Mutations in a nanobody modelled against antibiotic biosynthesis monooxygenase

The target was antibiotic biosynthesis monooxygenase from Campylobacterales, with the sequence: MEITKKVVFIAKDDCVQELKDLLITMVAASRAEAGCSLYNIYQLTEKPTEFTVLETWENADFLKAHGQSDHYNHYKANFEQYTADKYKDDMTILA

The starting nanobody, numbered sequentially along its chain, was: DVQLVESGGGLVQPGGSLRLSCAASESIFSLNIDAWYRQGPGEQRELVAVIIRKDIKYYADSVKGRFTISRDNAKNMVYLLMSNLRPEDTAVYYCNRNAQPPWGQGTQVTVSS

Every structure and outcome reported here was a computer prediction, not a measurement.

The first variant gave the nanobody glutamate in place of Asn32 in CDR1, together with threonine in place of Ile52 and serine in place of Lys54 in CDR2. The old residues had no assignable contacts, since the starting design lacked a reliable position on the target. The variant was predicted to bind better and became the baseline. Glu32 formed a salt bridge with target Lys20 and lay against target Ile24, while Thr52 and Ser54 both hydrogen-bonded to target Asp21. Complementary charges and hydroxyl donors probably helped anchor the nanobody, although this comparison could not apportion the credit.

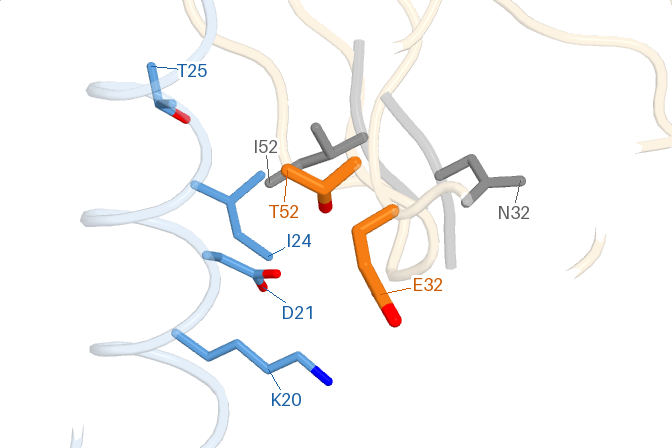
Threonine in place of Ile52 and glutamate in place of Asn32, with old side chains gray, new ones orange, and target Lys20, Asp21, Ile24 and Thr25 blue. In every panel, a dashed line is a polar contact in that particular model; a bond that most other predictions lack is treated as absent in the text.

Phenylalanine was then put in place of Val50, a CDR2 residue that only grazed target Thr25 and Ala28. This variant ranked far lower than the baseline. It could no longer be placed on the target with confidence, which suggested that the space beside the valine was too small for an aromatic ring.

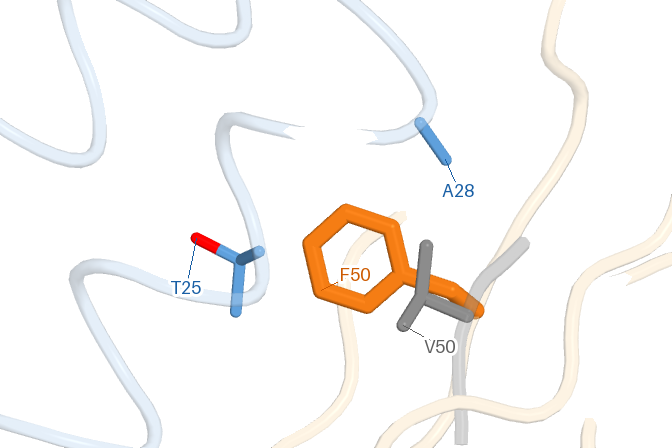
Phenylalanine in place of Val50, with target Thr25 and Ala28.

In CDR3, glycine was tried in place of Asn98, which made a backbone hydrogen bond to target Arg31. The mutation was computed to be favorable and was carried forward. The bond survived, as it needed no side chain, and target Ala28 lost its contact with binder Ala99 while packing more closely against binder Val50. Removing the side chain may have let the loop relax and the nanobody settle against the helix.

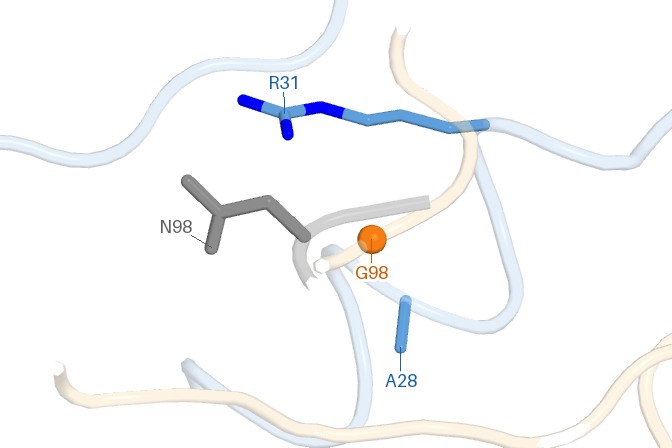
Glycine in place of Asn98, with target Ala28 and Arg31.

The next variant had tryptophan in place of Gly98, whose contact was that same backbone bond to target Arg31. It was a far poorer predicted binder. The tryptophan kept the bond and reached target Ile24, but target Ala28 lost both its backbone hydrogen bond from binder Tyr37 and its packing with binder Val50. The large ring apparently made its own contact at the expense of the surrounding fit.

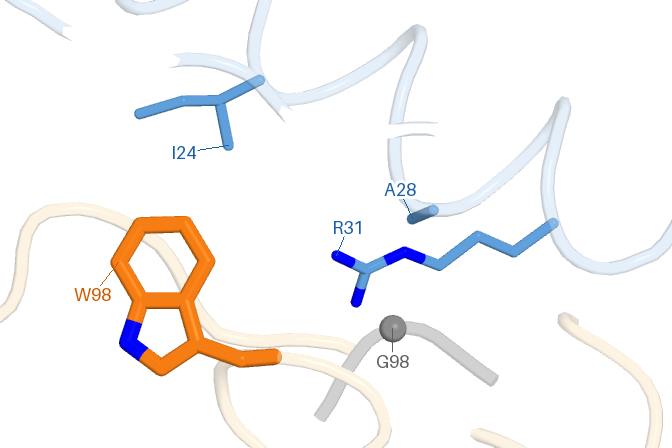
Tryptophan in place of Gly98, with target Ile24, Ala28 and Arg31.

Methionine was tried in place of Val50, which by now rested against target Thr25 and Ala28. The mutation was predicted to be severely damaging, and no dependable binding mode remained. Methionine is flexible and nonpolar but longer than valine, so, as with phenylalanine, lack of room was the likely cause.

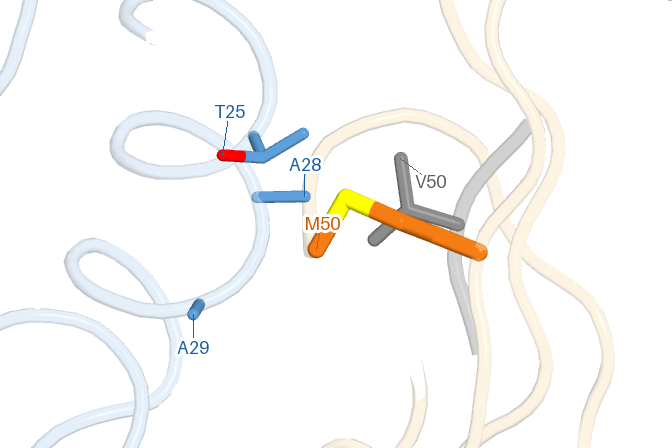
Methionine in place of Val50, with target Thr25, Ala28 and Ala29.

Another variant carried methionine in place of Glu32, which touched target Lys20 and Ile24 and formed a salt bridge with the lysine. It ranked far lower, and its position on the target became uncertain. Methionine could supply nonpolar surface of similar length but no negative charge, implying that the carboxylate was the important part of the glutamate.

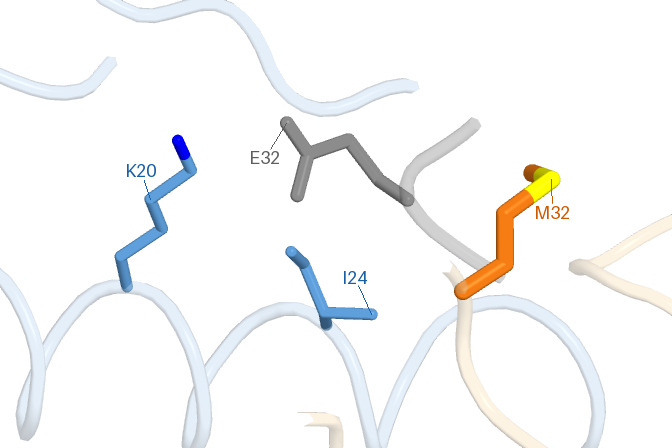
Methionine in place of Glu32, with target Lys20 and Ile24.

Tyrosine was introduced in place of Thr52, which lay against target Asp21 and hydrogen-bonded to it. The variant was predicted to bind much worse and yielded no well-defined complex. Although both residues have a hydroxyl, tyrosine holds it at the far end of a bulky ring, probably beyond the point where it could serve the aspartate.

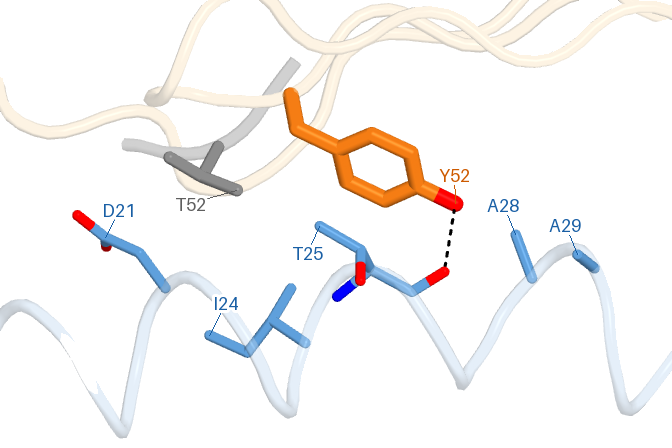
Tyrosine in place of Thr52, with target Asp21, Ile24, Thr25, Ala28 and Ala29.

Tryptophan in place of Ala99 enlarged a CDR3 residue that leaned on target Arg31. This was computed to be highly unfavorable. The nanobody shifted, with Trp99 making a backbone hydrogen bond to target Arg31, and binder Gln100 reaching target Leu38 and the backbone of target Tyr39. Meanwhile binder Val50 parted from target Ala28, and binder Thr52 from target Asp21. Accommodating the ring seemed to pull CDR2 away from contacts that the new ones could not replace.

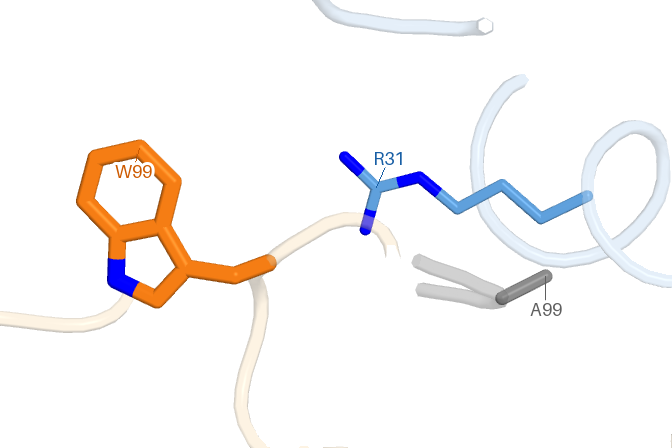
Tryptophan in place of Ala99, with target Arg31 and the earlier binder superimposed on the new pose.

Isoleucine in place of Thr52 restored the starting residue at a position that touched target Asp21 and donated a hydrogen bond to it. The variant ranked far lower and had no reliable placement. Both residues branch at the beta carbon, but isoleucine is somewhat larger and lacks the hydroxyl. This single reversion showed that Thr52 mattered to the baseline, most likely through its hydrogen bond.

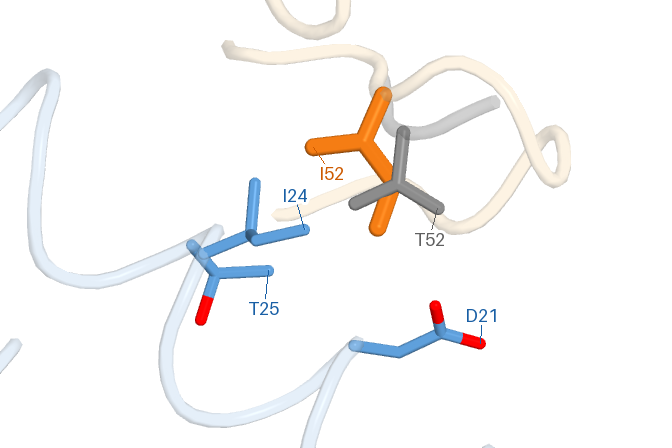
Isoleucine in place of Thr52, with target Asp21, Ile24 and Thr25.

Valine was next put in place of Ile56, another CDR2 residue in contact with target Asp21. The mutation was predicted to be advantageous and entered the baseline. Valine kept that contact, and binder Gln44 gained a hydrogen bond to the backbone of target Ala32. Trimming one carbon may have eased the fit around the aspartate.

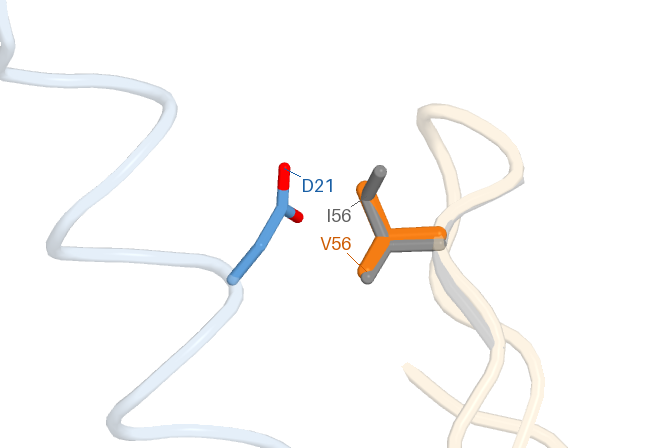
Valine in place of Ile56, with target Asp21.

Two mutations were then combined, phenylalanine in place of Val56 and serine in place of Tyr58. The valine touched target Asp21, while the tyrosine lay against target Thr25, His71 and His74 and hydrogen-bonded to the backbone of that His71. The result was a much poorer predicted binder with no settled orientation. Crowding beside the aspartate, loss of the tyrosine's broad contact surface, or both could have been responsible.

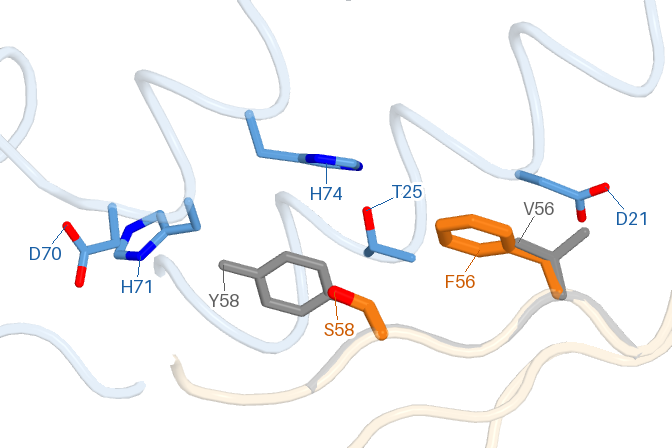
Serine in place of Tyr58 and phenylalanine in place of Val56, superimposed on the earlier pose, with target Asp21, Thr25, Asp70, His71 and His74.

In CDR1, leucine was tried in place of Ile33, which sat against target Ile24 and Ala28. This variant ranked higher and became the baseline. Leucine touched the same residues, and the hydrogen bond from binder Gln44 to target Ala32 disappeared, so the contacts did not explain the gain. The different branching may simply have suited this nonpolar patch.

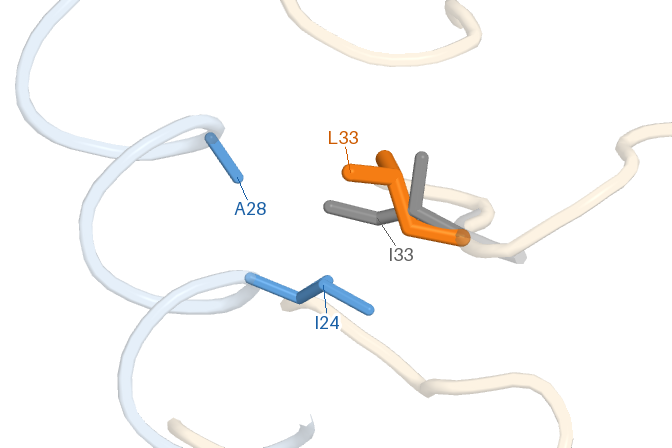
Leucine in place of Ile33, with target Ile24 and Ala28.

Leucine in place of Gln100 altered a CDR3 residue that rested on target Arg31. The mutation was predicted to be tolerated, leaving the ranking about the same, and was not adopted. Leucine also rested on the arginine, and binder Ala99 gained a contact with target Ala32. The glutamine's amide thus appeared dispensable for this packing.

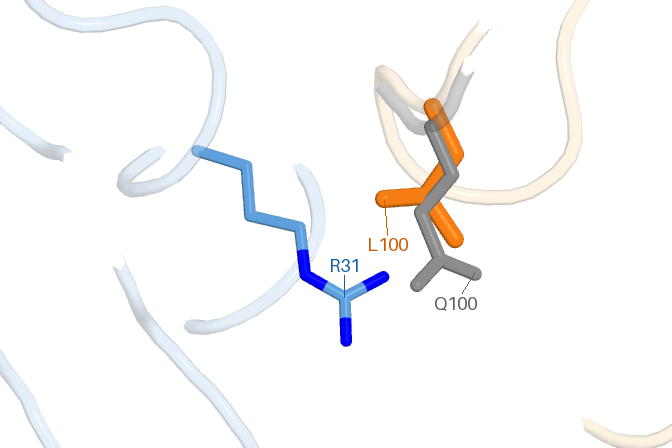
Leucine in place of Gln100, with target Arg31.

Glutamate was then put in place of Gly98, which still made its backbone hydrogen bond to target Arg31. The variant was predicted to bind worse. The bond persisted and binder Ala99 regained contact with target Ala28, but the new carboxylate formed no salt bridge with the arginine. As with asparagine and tryptophan, a side chain here may have hindered the loop conformation that glycine allowed.

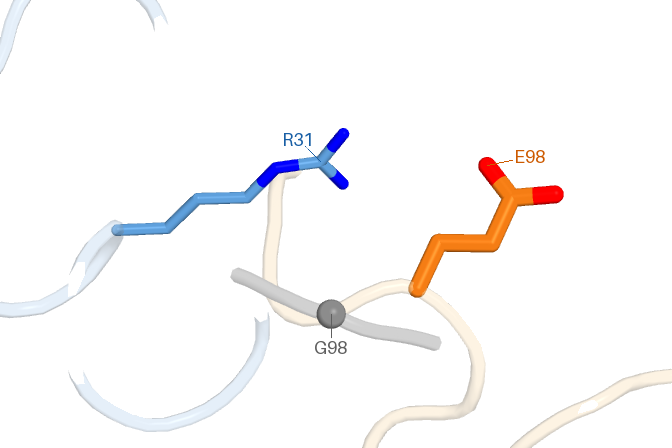
Glutamate in place of Gly98, with target Arg31.

The next variant had leucine in place of Arg53, a CDR2 residue with no consistent target contact. It ranked lower. Leucine likewise stayed clear of the target, but the neighboring binder Ser54 lost a contact with target Gln17. The effect was presumably indirect, perhaps through the shape or charge of the loop.

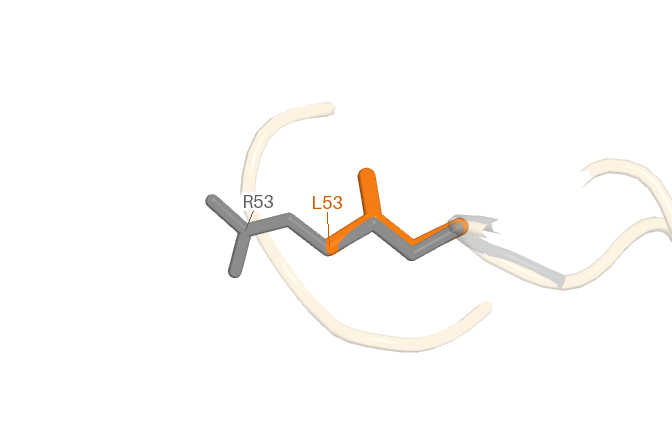
Leucine in place of Arg53, with no target residue near enough to be drawn.

Leucine in place of Asp34 was combined with leucine in place of Gln100. The aspartate, in CDR1, had no persistent target contact, and the glutamine touched target Arg31. The pair was computed to be favorable, and both mutations joined the baseline. Leu100 kept the arginine contact, while Leu34 made no lasting contact of its own. Because Leu100 alone had been neutral, the gain pointed to Leu34, by itself or in concert with it. The contacts offered no explanation, though removing a charge beside binder Leu33 might have steadied that region.

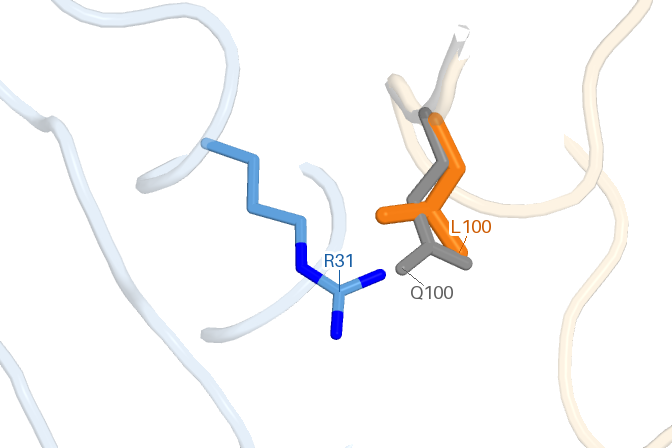
Leucine in place of Gln100, with target Arg31.

Another variant paired isoleucine in place of Thr52 with asparagine in place of Ala99. The threonine touched target Asp21 and Ile24 and hydrogen-bonded to the aspartate, and the alanine touched target Arg31. Together the mutations were predicted to be strongly damaging. Asn99 lay against target Arg31 and Ala32 and bonded to the arginine's backbone, and binder Glu32 gained contact with target Ile24. Ile52 preserved the packing but not the hydrogen bond, while binder Val56 left target Asp21, and binder Val50 and Tyr58 left target Thr25. The earlier single reversion made Ile52 the likelier cause, but the effect of Asn99 was not isolated.

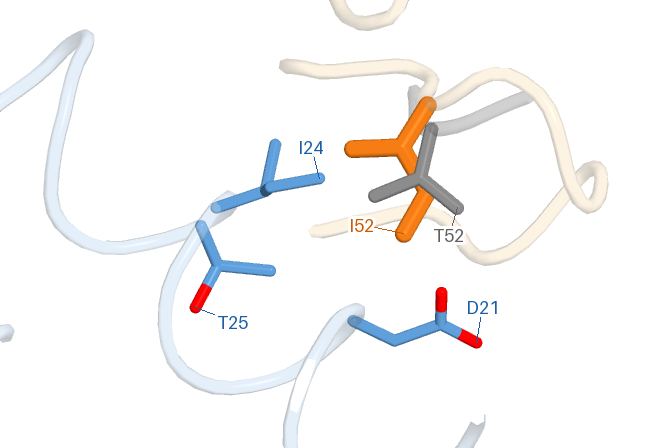
Isoleucine in place of Thr52, with target Asp21, Ile24 and Thr25.

Tryptophan in place of Glu32 was tried with serine in place of Tyr58. The glutamate formed the salt bridge to target Lys20, and the tyrosine covered target Thr25, His71 and His74. This variant ranked far lower. The nanobody adopted a different orientation, with Trp32 against target Asp70, Asn73 and His74, and Ser58 against target Ala28. Losing a charge pair and an aromatic contact together probably undermined the previous arrangement, though their shares could not be separated.

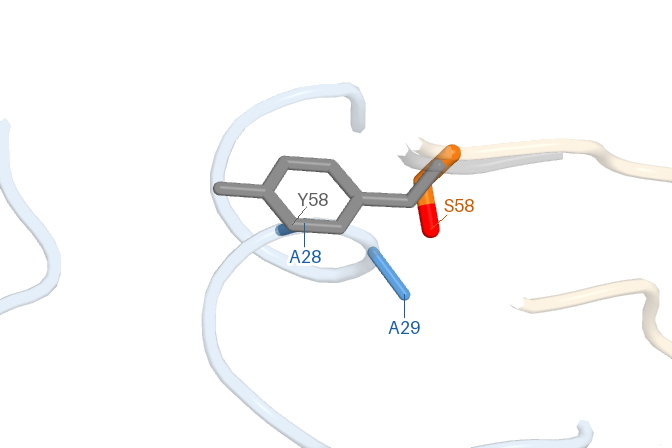
Serine in place of Tyr58, with target Ala28 and Ala29 and the earlier binder superimposed on the new pose.

Leucine was introduced in place of Gly98, the backbone partner of target Arg31. The mutation was computed to be very unfavorable. The hydrogen bond again remained, but binder Val50 lost contact with target Thr25. Since amide, aromatic, acidic and aliphatic side chains all ranked below glycine, this position most plausibly depended on glycine's small size or backbone freedom.

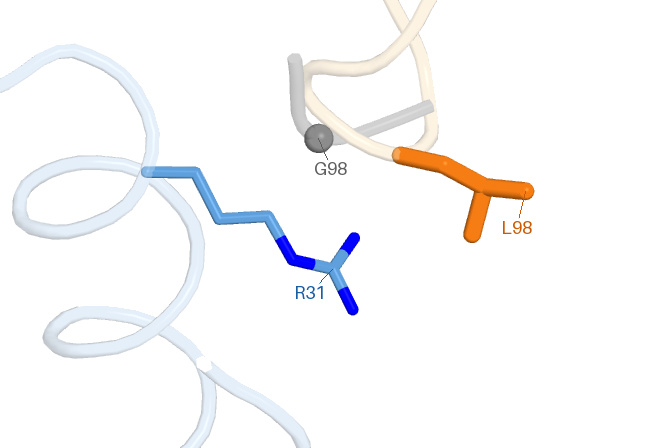
Leucine in place of Gly98, with target Arg31.

The best design overall was the baseline carrying Glu32, Leu33, Leu34, Thr52, Ser54, Val56, Gly98 and Leu100. It was predicted to bind far better than the starting nanobody, through a confidently modelled interface. Its sequence was: DVQLVESGGGLVQPGGSLRLSCAASESIFSLELLAWYRQGPGEQRELVAVITRSDVKYYADSVKGRFTISRDNAKNMVYLLMSNLRPEDTAVYYCNRGALPPWGQGTQVTVSS

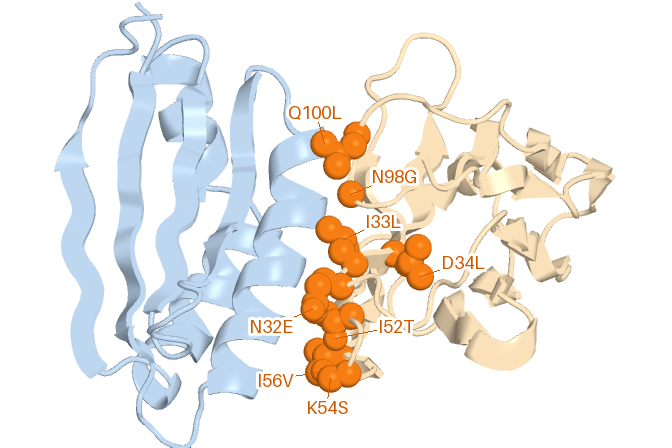
The whole final complex, with the target pale blue, the binder pale orange and the side chains that differ from the start as orange spheres.

The predictions favored a binder that matched the target's helical surface from Gln17 to Ala32, beginning with polar partners for its charged residues. Target Lys20 was best served by an acidic side chain at binder position 32. Target Asp21 was met by short hydroxyl-bearing residues at binder positions 52 and 54, with the firmer evidence for Thr52, and by a compact valine at 56.

Across target Ile24, Thr25, Val27, Ala28 and Ala29, the preferred binder surface was modest in size and aliphatic, comprising Leu33, Val50 and framework Leu47. Framework Tyr37 bonded to the backbone of target Ala28, and binder Tyr58 spanned target Thr25, His71 and His74, although neither was mutated alone. At target Arg31, the predictions favored a backbone hydrogen bond from binder Gly98, a small residue at 99, and either glutamine or leucine at 100. Binder Leu34 and Arg53 also appeared preferable, despite making no regular target contact.

The changes to avoid, by these predictions, were added bulk at binder position 50, a side chain at 98, a large ring at 99, and loss of the charge at 32 or the closely held hydroxyl at 52. New contacts made by large residues did not compensate for disturbing the fit along the helix.